# Substitutions in a minibinder for the regulator of autolytic activity

The target was the regulator of autolytic activity from Chlorobiaceae.

Target sequence: MRQEQAGSPDPASLSLNSLRRITRALDIHSRKLYRECSITSPQFLCLHCLSGSGSQTLSSLAGELNLGISTTNGIVDRLEAKGLVARNRSRQDQRKVIVDITKEGSQLLGTIPELMSNHYRQAFGKLAPQDQRLLAELLGKLAGQLDTPAQQKRKTTNNTPVHHDIIESTGTDYQLHRPDSDQDKLAGLEMADAPQHP

Starting binder sequence: DDDDASNAVLKALFSLLFSRARALAEELLEDDDDDDDAREAMRFASAIKRRMDRAENENEMFEYIFIIQNLLHFLEAKVRRRRRNQ

Here is the predicted structure of the unmutated complex.
């Protein structure tokens, strides 16, 4: 299809535009929640782990987040300052810090599914059943090509530019908004700050 | 069933977002091997991916999508600042 633009839109361009619109729609709720609550990704996963597994030591949380103890301690500090978790020392071993999610933390965690799932379910549900299955199949195939092992990624030059274009276009409004300075770090504040706690 | 197709779509969308996050982190590490923030982001993204791969609950999947989107914004901002400073 050398001159498909003459008679119809190019399928790659249509697919890129559609994927960009889908990821933007999902991202709107993420940005709204971040703006209202200032919760970083590691902070949110921390809440998720506490909700699912119950009270945990700081060491157990660090393992679940796949982050260092110092970084995890800073994440918990931020959550505690927001009232989303509570930290206590174990009565049986005062050297162990036990972290619990609060009612406020549980309510915040539940907000994400409510904001995202209703909109998605309504849109997906309007598709005919055969289109639902076809969409799942085709997206799975595309994702599989992009999820190819690093060795193959290096050899093949990643010949699907669609994925890169989607990502570069999805962060427009959130990125254009003037966030607080020093939000350059993964934990929000901990990875930006030098260790200063005794 | 209908849940299976919906879940497959959510996992595929997550995979697209994850692949982008990994690519951005790798770009940062190729430019600066001592970028601890990019290295931690990659480790964290891997933890989320493993959880998403095992997920069967739709609400859980939306949580992981939210998390990976937030990580993407962090990485995109960091890449933009890196390019501006060069």
């Amino acid at each position: 299809m050398r001159q498909e633009q003459a008679g119809s839109p190019d399928p790659a361009s249509l697919s890129l535009n559609s994927l960009r619109r889908i990821t933007r729609a999902l991202d709107i709720h993420s940005r709204k929640l971040y703006r209202e609550c200032s919760i970083t990704s590691p902070q949110f996963l921390c809440l998720h782990c506490l909700s699912g597994s119950g009270s945990q030591t700081l060491s157990s949380l660090a393992g679940e987040l796949n982050l260092g103890i110092s970084t995890t301690n800073g994440i918990v500090d931020r959550l505690e300052a927001k009232g989303l978790v509570a930290r206590n020392r174990s009565r049986q071993d005062q050297r162990k810090v036990i972290v619990d999610i609060t009612k406020e933390g549980s309510q915040l965690l539940g907000t994400i599914p409510e904001l995202m799932s209703n909109h998605y379910r309504q849109a997906f549900g309007k598709l005919a059943p055969q289109d639902q299955r076809l969409l799942a199949e085709l997206l799975g195939k595309l994702a599989g090509q992009l999820d190819t092992p690093a060795q193959q990624k290096r050899k093949t030059t990643n010949n699907t530019p669609v994925h890169h274009d989607i990502i570069e276009s999805t962060g427009t409004d959130y990125q254009l908004h003037r966030p607080d300075s020093d939000q350059d770090k993964l934990a929000g504040l901990e990875m930006a700050d030098a260790p200063q706690h005794p | 069933d209908d849940d299976d197709a919906s879940n497959a779509v959510l996992k595929a969308l997550f995979s697209l977002l994850f692949s982008r996050a990994r690519a951005l982190a790798e770009e940062l590490l190729e430019d600066d091997d001592d970028d601890d923030d990019a290295r931690e982001a990659m480790r964290f993204a891997s933890a989320i991916k493993r959880r998403m791969d095992r997920a069967e609950n739709e609400n859980e999947m939306f949580e992981y999508i939210f998390i990976i989107q937030n990580l993407l914004h962090f990485l995109e901002a960091k890449v933009r600042r890196r390019r501006r400073n060069q």

All structures and binding effects described here were computed, not observed.

1. The first mutant combined L16I and Q69L. It was predicted to perform worse than the template (the best design so far, here the starting binder) and was dropped. In helix 1, I16 kept target L146 and reached L19, but lost L142 and a backbone hydrogen bond to H163. In helix 3, Q69 had hydrogen-bonded to target S30 and the T23 backbone, whereas L69 merely lay against L26 and D27. The lost hydrogen bonds may explain the decline, though neither substitution was tested alone.

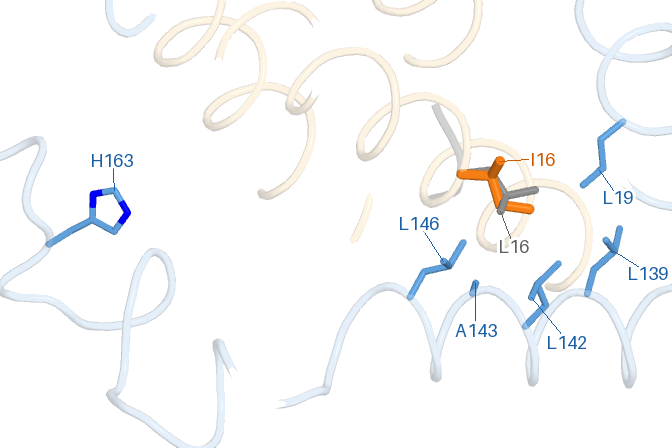
L16I near target L19, L142, L146 and H163, with the old side chain gray, the new one orange and target residues blue. Here and below, any dashes link polar atoms that lie close in one sampled model; the text goes by what most predictions agree on, which may be fewer bonds.

2. Following L13Q, predicted affinity decreased, and the template was kept. L13, in helix 1, had rested against target I22. The glutamine met L26 instead, the binder shifted, and its S6 lost contact with target Y120 and F124. A polar amide probably suited these hydrocarbon surroundings poorly.

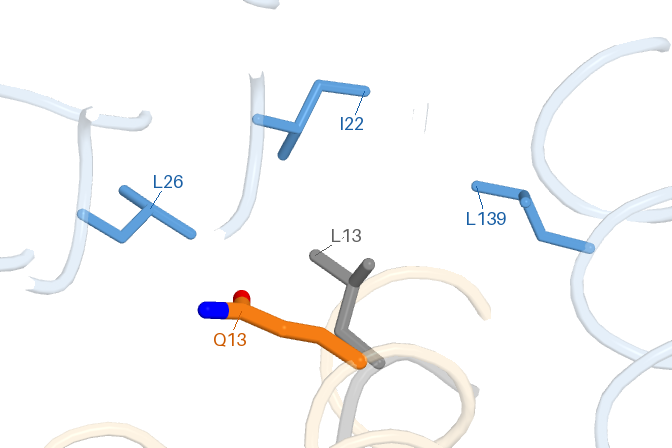
L13Q with target I22, L26 and L139.

3. In terms of predicted binding, the combination of D37Q, N59D and E63I was an improvement, and it became the template. In helix 3, I63 gave up the glutamate's hydrogen bond to target H48 but nestled among H48, L109, I112 and P113, a largely nonpolar patch suited to a branched hydrocarbon. D59 stayed against target P113 and added a salt bridge to R121. In helix 2, Q37 exchanged target K185 for G188. Better packing and charge pairing may both have contributed.

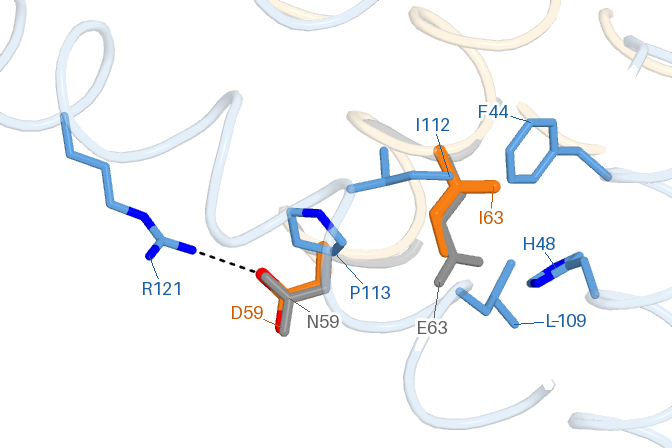
E63I and N59D with target H48, L109, I112, P113 and R121.

4. With F62W in place, computed binding stayed level, and the template was unchanged. F62, in helix 3, had lain against target M116, S117 and Y120. The larger indole kept these neighbors and reached L26 and P113 as the binder repositioned. The site apparently accepted either aromatic ring without rewarding extra size.

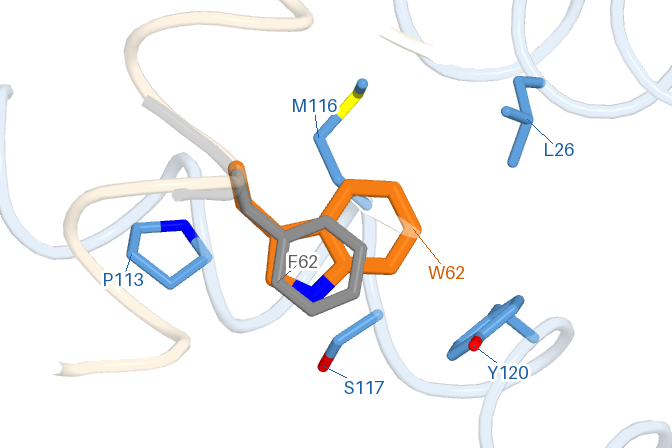
F62W with target L26, P113, M116, S117 and Y120.

5. Once S15M, E40D and F44R were in the sequence, expected affinity was lower, so all were discarded. The binder's F44, in helix 2, had fitted against target S41, P42 and L45, whereas arginine only grazed P42, L67 and L189. D40 lost the glutamate's contact with target L186, while M15 settled against A143 and D147. Replacing a well-packed ring with a charged chain was a plausible cause, although its effect was not isolated.

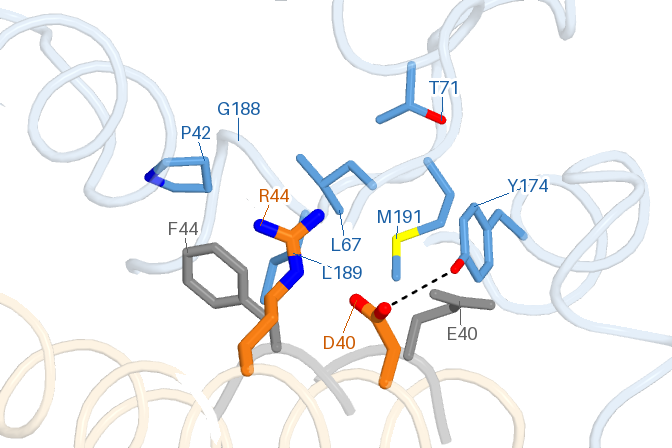
F44R and E40D with target P42, L67, G188 and L189.

6. The mutant carrying D2E and S15F probably stayed level with the template in modelled affinity, and it was not adopted. Both helix 1 positions had made only faint contact. E2 now lay against target F124 and Q132, and F15 covered A143, L146 and D147. The binder shifted and its I63 lost target P113, which may have offset the added surface.

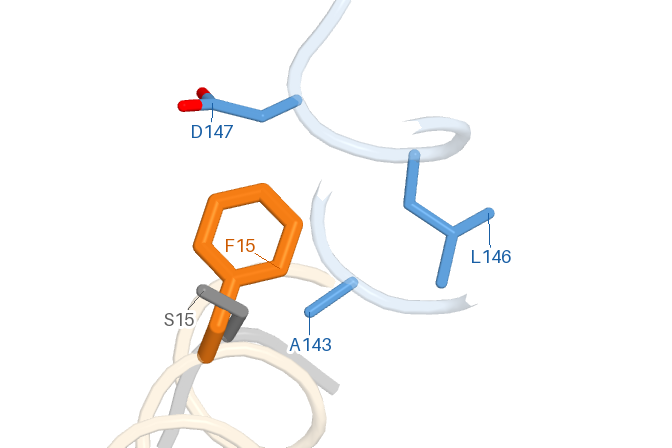
S15F with target A143, L146 and D147.

7. Against the target, the mutant with D1L and A12V was predicted to perform on par with the template, which was retained. At the binder's N terminus, L1 met target F124, where the aspartate had only brushed R133. In helix 1, V12 added target L19 and A143 to the alanine's contact with L139. These nonpolar gains came with a shift that broke the salt bridge from binder D59 to target R121, perhaps cancelling them.

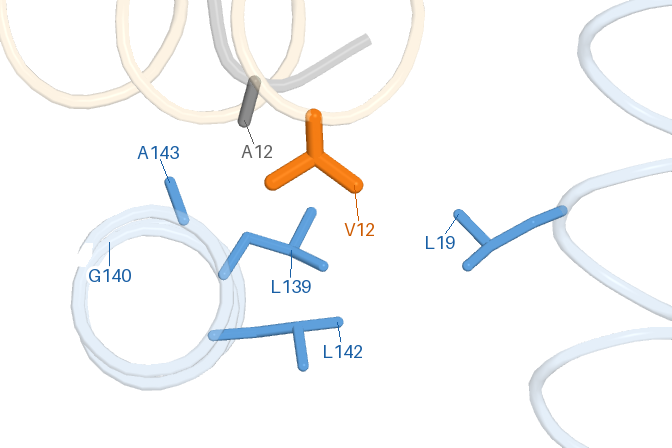
A12V with target L19, L139 and A143.

8. After E26A and F44Y, computed affinity decreased, and the pair was dropped. A26, in helix 1, gave up a salt bridge to target R154. Y44 kept the ring's contacts with target S41, P42 and L45 and added hydrogen bonding to S41, while binder R51 lost its salt bridge to target E64. The lost charge pairs or the cost of burying a hydroxyl could have outweighed the new bonding.

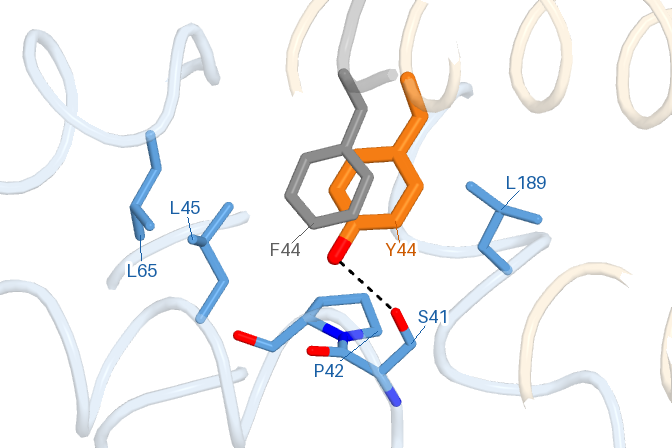
F44Y with target S41, P42 and L45.

9. Together, R51W, D59Y and H73Y were a large step backward in predicted binding and were not kept. W51, in helix 2, spread over target L45, H48, C49 and E64 but could not form the arginine's salt bridge to E64. Y59 likewise lost the bridge to target R121, hydrogen-bonding to the L109 backbone instead. Y73, in helix 3, abandoned hydrogen bonds to target D27 and R31 for contact with L176 and P195. Binder I63 also lost target L109 and I112. The bulky rings probably both removed polar pairings and disturbed nearby packing, but their separate costs were unknown.

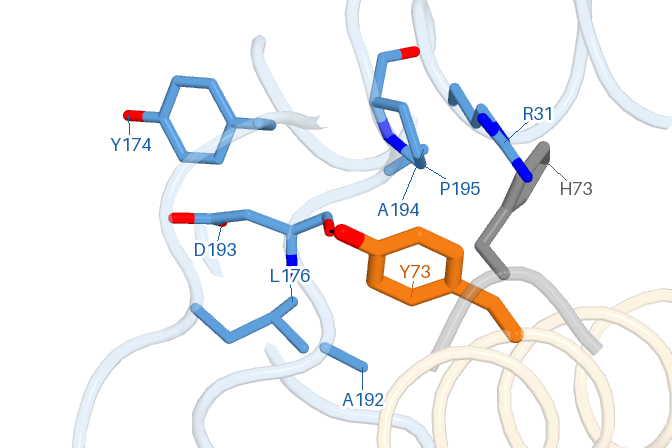
H73Y with target R31, L176 and P195.

10. With Y64V in place, modelled binding rose, and this mutant became the template. Y64, in helix 3, had pressed against target H48 and hydrogen-bonded to it, whereas valine hardly reached it. As the binder resettled, its R51 came against target H48 and C49, and its R50 hydrogen-bonded to the target's E64 backbone. Removing the large ring may have let helix 2 sit more snugly, so that a smaller side chain helped despite making less contact itself.

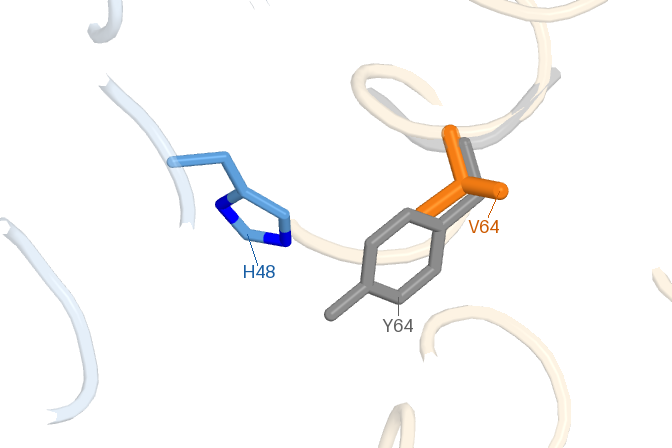
Y64V with target H48.

11. Once S46E was introduced, predicted affinity was essentially unchanged, and the template stood. Serine and glutamate alike only skimmed target N66 from helix 2. The added charge found no partner, which suggested a peripheral position.

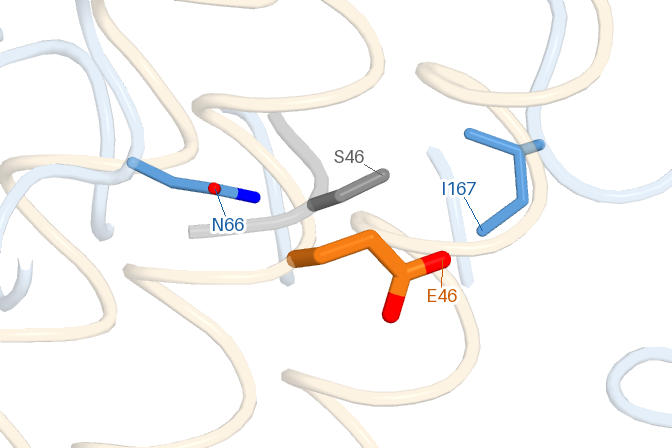
S46E with target N66 and I167.

12. The mutant with A5M and R50E probably matched the template in computed affinity and was set aside. In helix 1, M5 made fuller contact with target F124, Q132, R133 and A136, which alanine had only brushed. In helix 2, E50 lost the arginine's hydrogen bonds to the backbone of target G63 and E64. Either the effects cancelled or both were small.

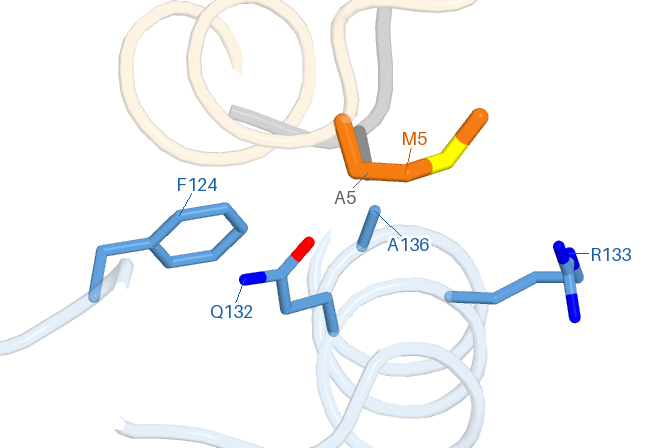
A5M with target F124, Q132, R133 and A136.

13. The mutant combining R51Q and N70G was predicted to perform better against the target, and it became the template. Q51 remained against target L45 and H48, let go of C49, and replaced the salt bridge to E64 with a hydrogen bond. In helix 3, G70 largely gave up the asparagine's contact with target Y34, while binder F66 gained a backbone hydrogen bond to Y34 and binder H73 came against it. Glycine may have made room for this arrangement, but the gain could not be assigned to one substitution.

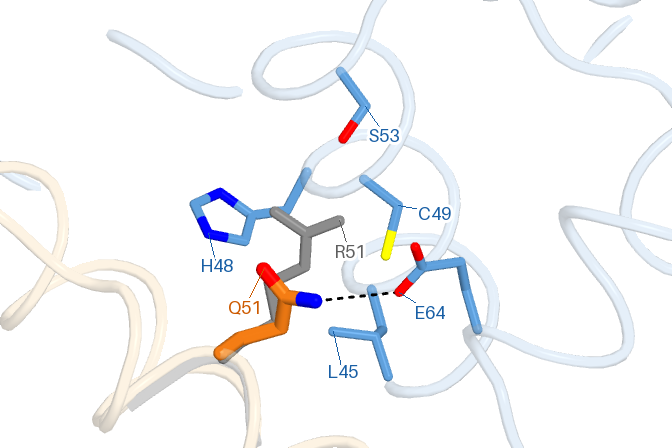
R51Q with target L45, H48, C49 and E64.

14. Following S19Q, expected affinity was maintained, and the template was kept. S19, in helix 1, had touched target I167, while the longer glutamine made only glancing contact with L146. Neither contact seemed to matter much.

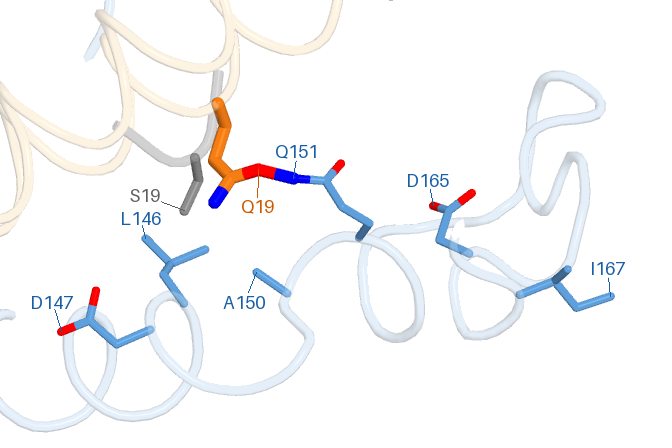
S19Q with target L146 and I167.

15. In terms of modelled binding, the set of E40N, A77G and R81A was neither a gain nor a loss, and it was not carried forward. E40 had grazed target L67 and L186, whereas N40 hydrogen-bonded to the backbone of M191, A192 and D193. Binder positions 77 and 81, in helix 3, had no stable target contact before or after. The new bonds lay near the target's C terminus, where flexibility may have limited their value.

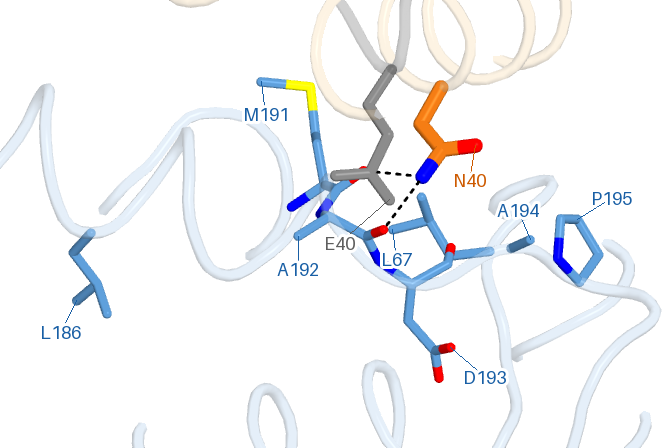
E40N with target L67, L186, M191, A192 and D193.

16. With L10M and R50I in place, predicted binding stayed level, and the template was retained. M10, in helix 1, lay against target Y120 just as leucine had. I50 lost the arginine's hydrogen bonds to target N66 and the backbone of G63 and E64, and binder Q51 lost its bond to E64. Since the mutant containing R50E had also held level, the arginine's bonds were probably dispensable.

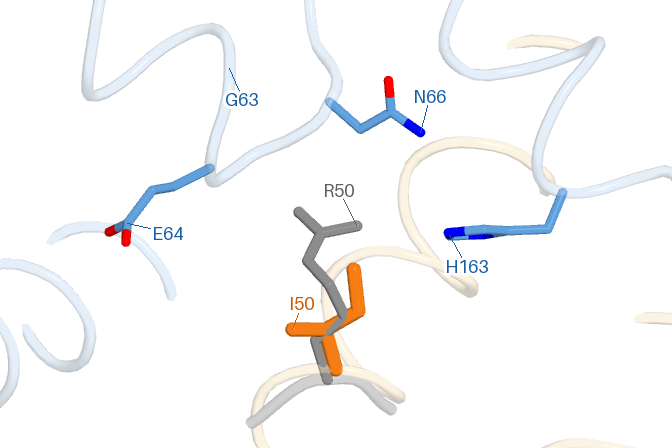
R50I with target G63, E64 and N66.

The best design was mutant 13, which carried D37Q, R51Q, N59D, E63I, Y64V and N70G. It was predicted to bind far better than the starting binder, and its interface was modelled with confidence.

Final binder sequence: DDDDASNAVLKALFSLLFSRARALAEELLEDDDDDDQAREAMRFASAIKRQMDRAENEDEMFIVIFIIQGLLHFLEAKVRRRRRNQ

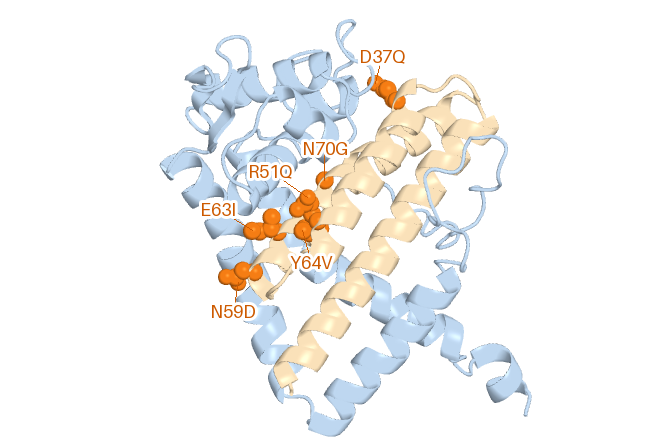
The final complex, with the target pale blue, the binder pale orange and side chains that differ from the start as orange spheres.

For this target, the predictions favored a largely nonpolar interface drawn from all three binder helices. Helix 1 placed V9 and L10 against target Y120 and L13 against I22, and helix 2 placed F44 against P42 and L45. Helix 3 offered an aromatic ring at 62 to target M116 and Y120, isoleucine at 63 to I112 and P113, F66 to L33 and Y34, and I67 to F44 and L45. Of these, V9, F66 and I67 were never varied.

Around this core, the favored design had polar partners: aspartate at 59 for target R121, glutamine at 51 for E64, Q69 for S30, and H73 for D27. Smaller residues were favored at binder position 64 and, in combination with Q51, at 70.

The predictions argued against glutamine at binder position 13. With less certainty, because the substitutions came in groups, they also disfavored arginine or tyrosine at 44, leucine at 69, and large aromatics at 51, 59 and 73. Extra bulk at 5, 12 and 15, or changes at 19, 46 and 50, brought no predicted gain in the mutants tried.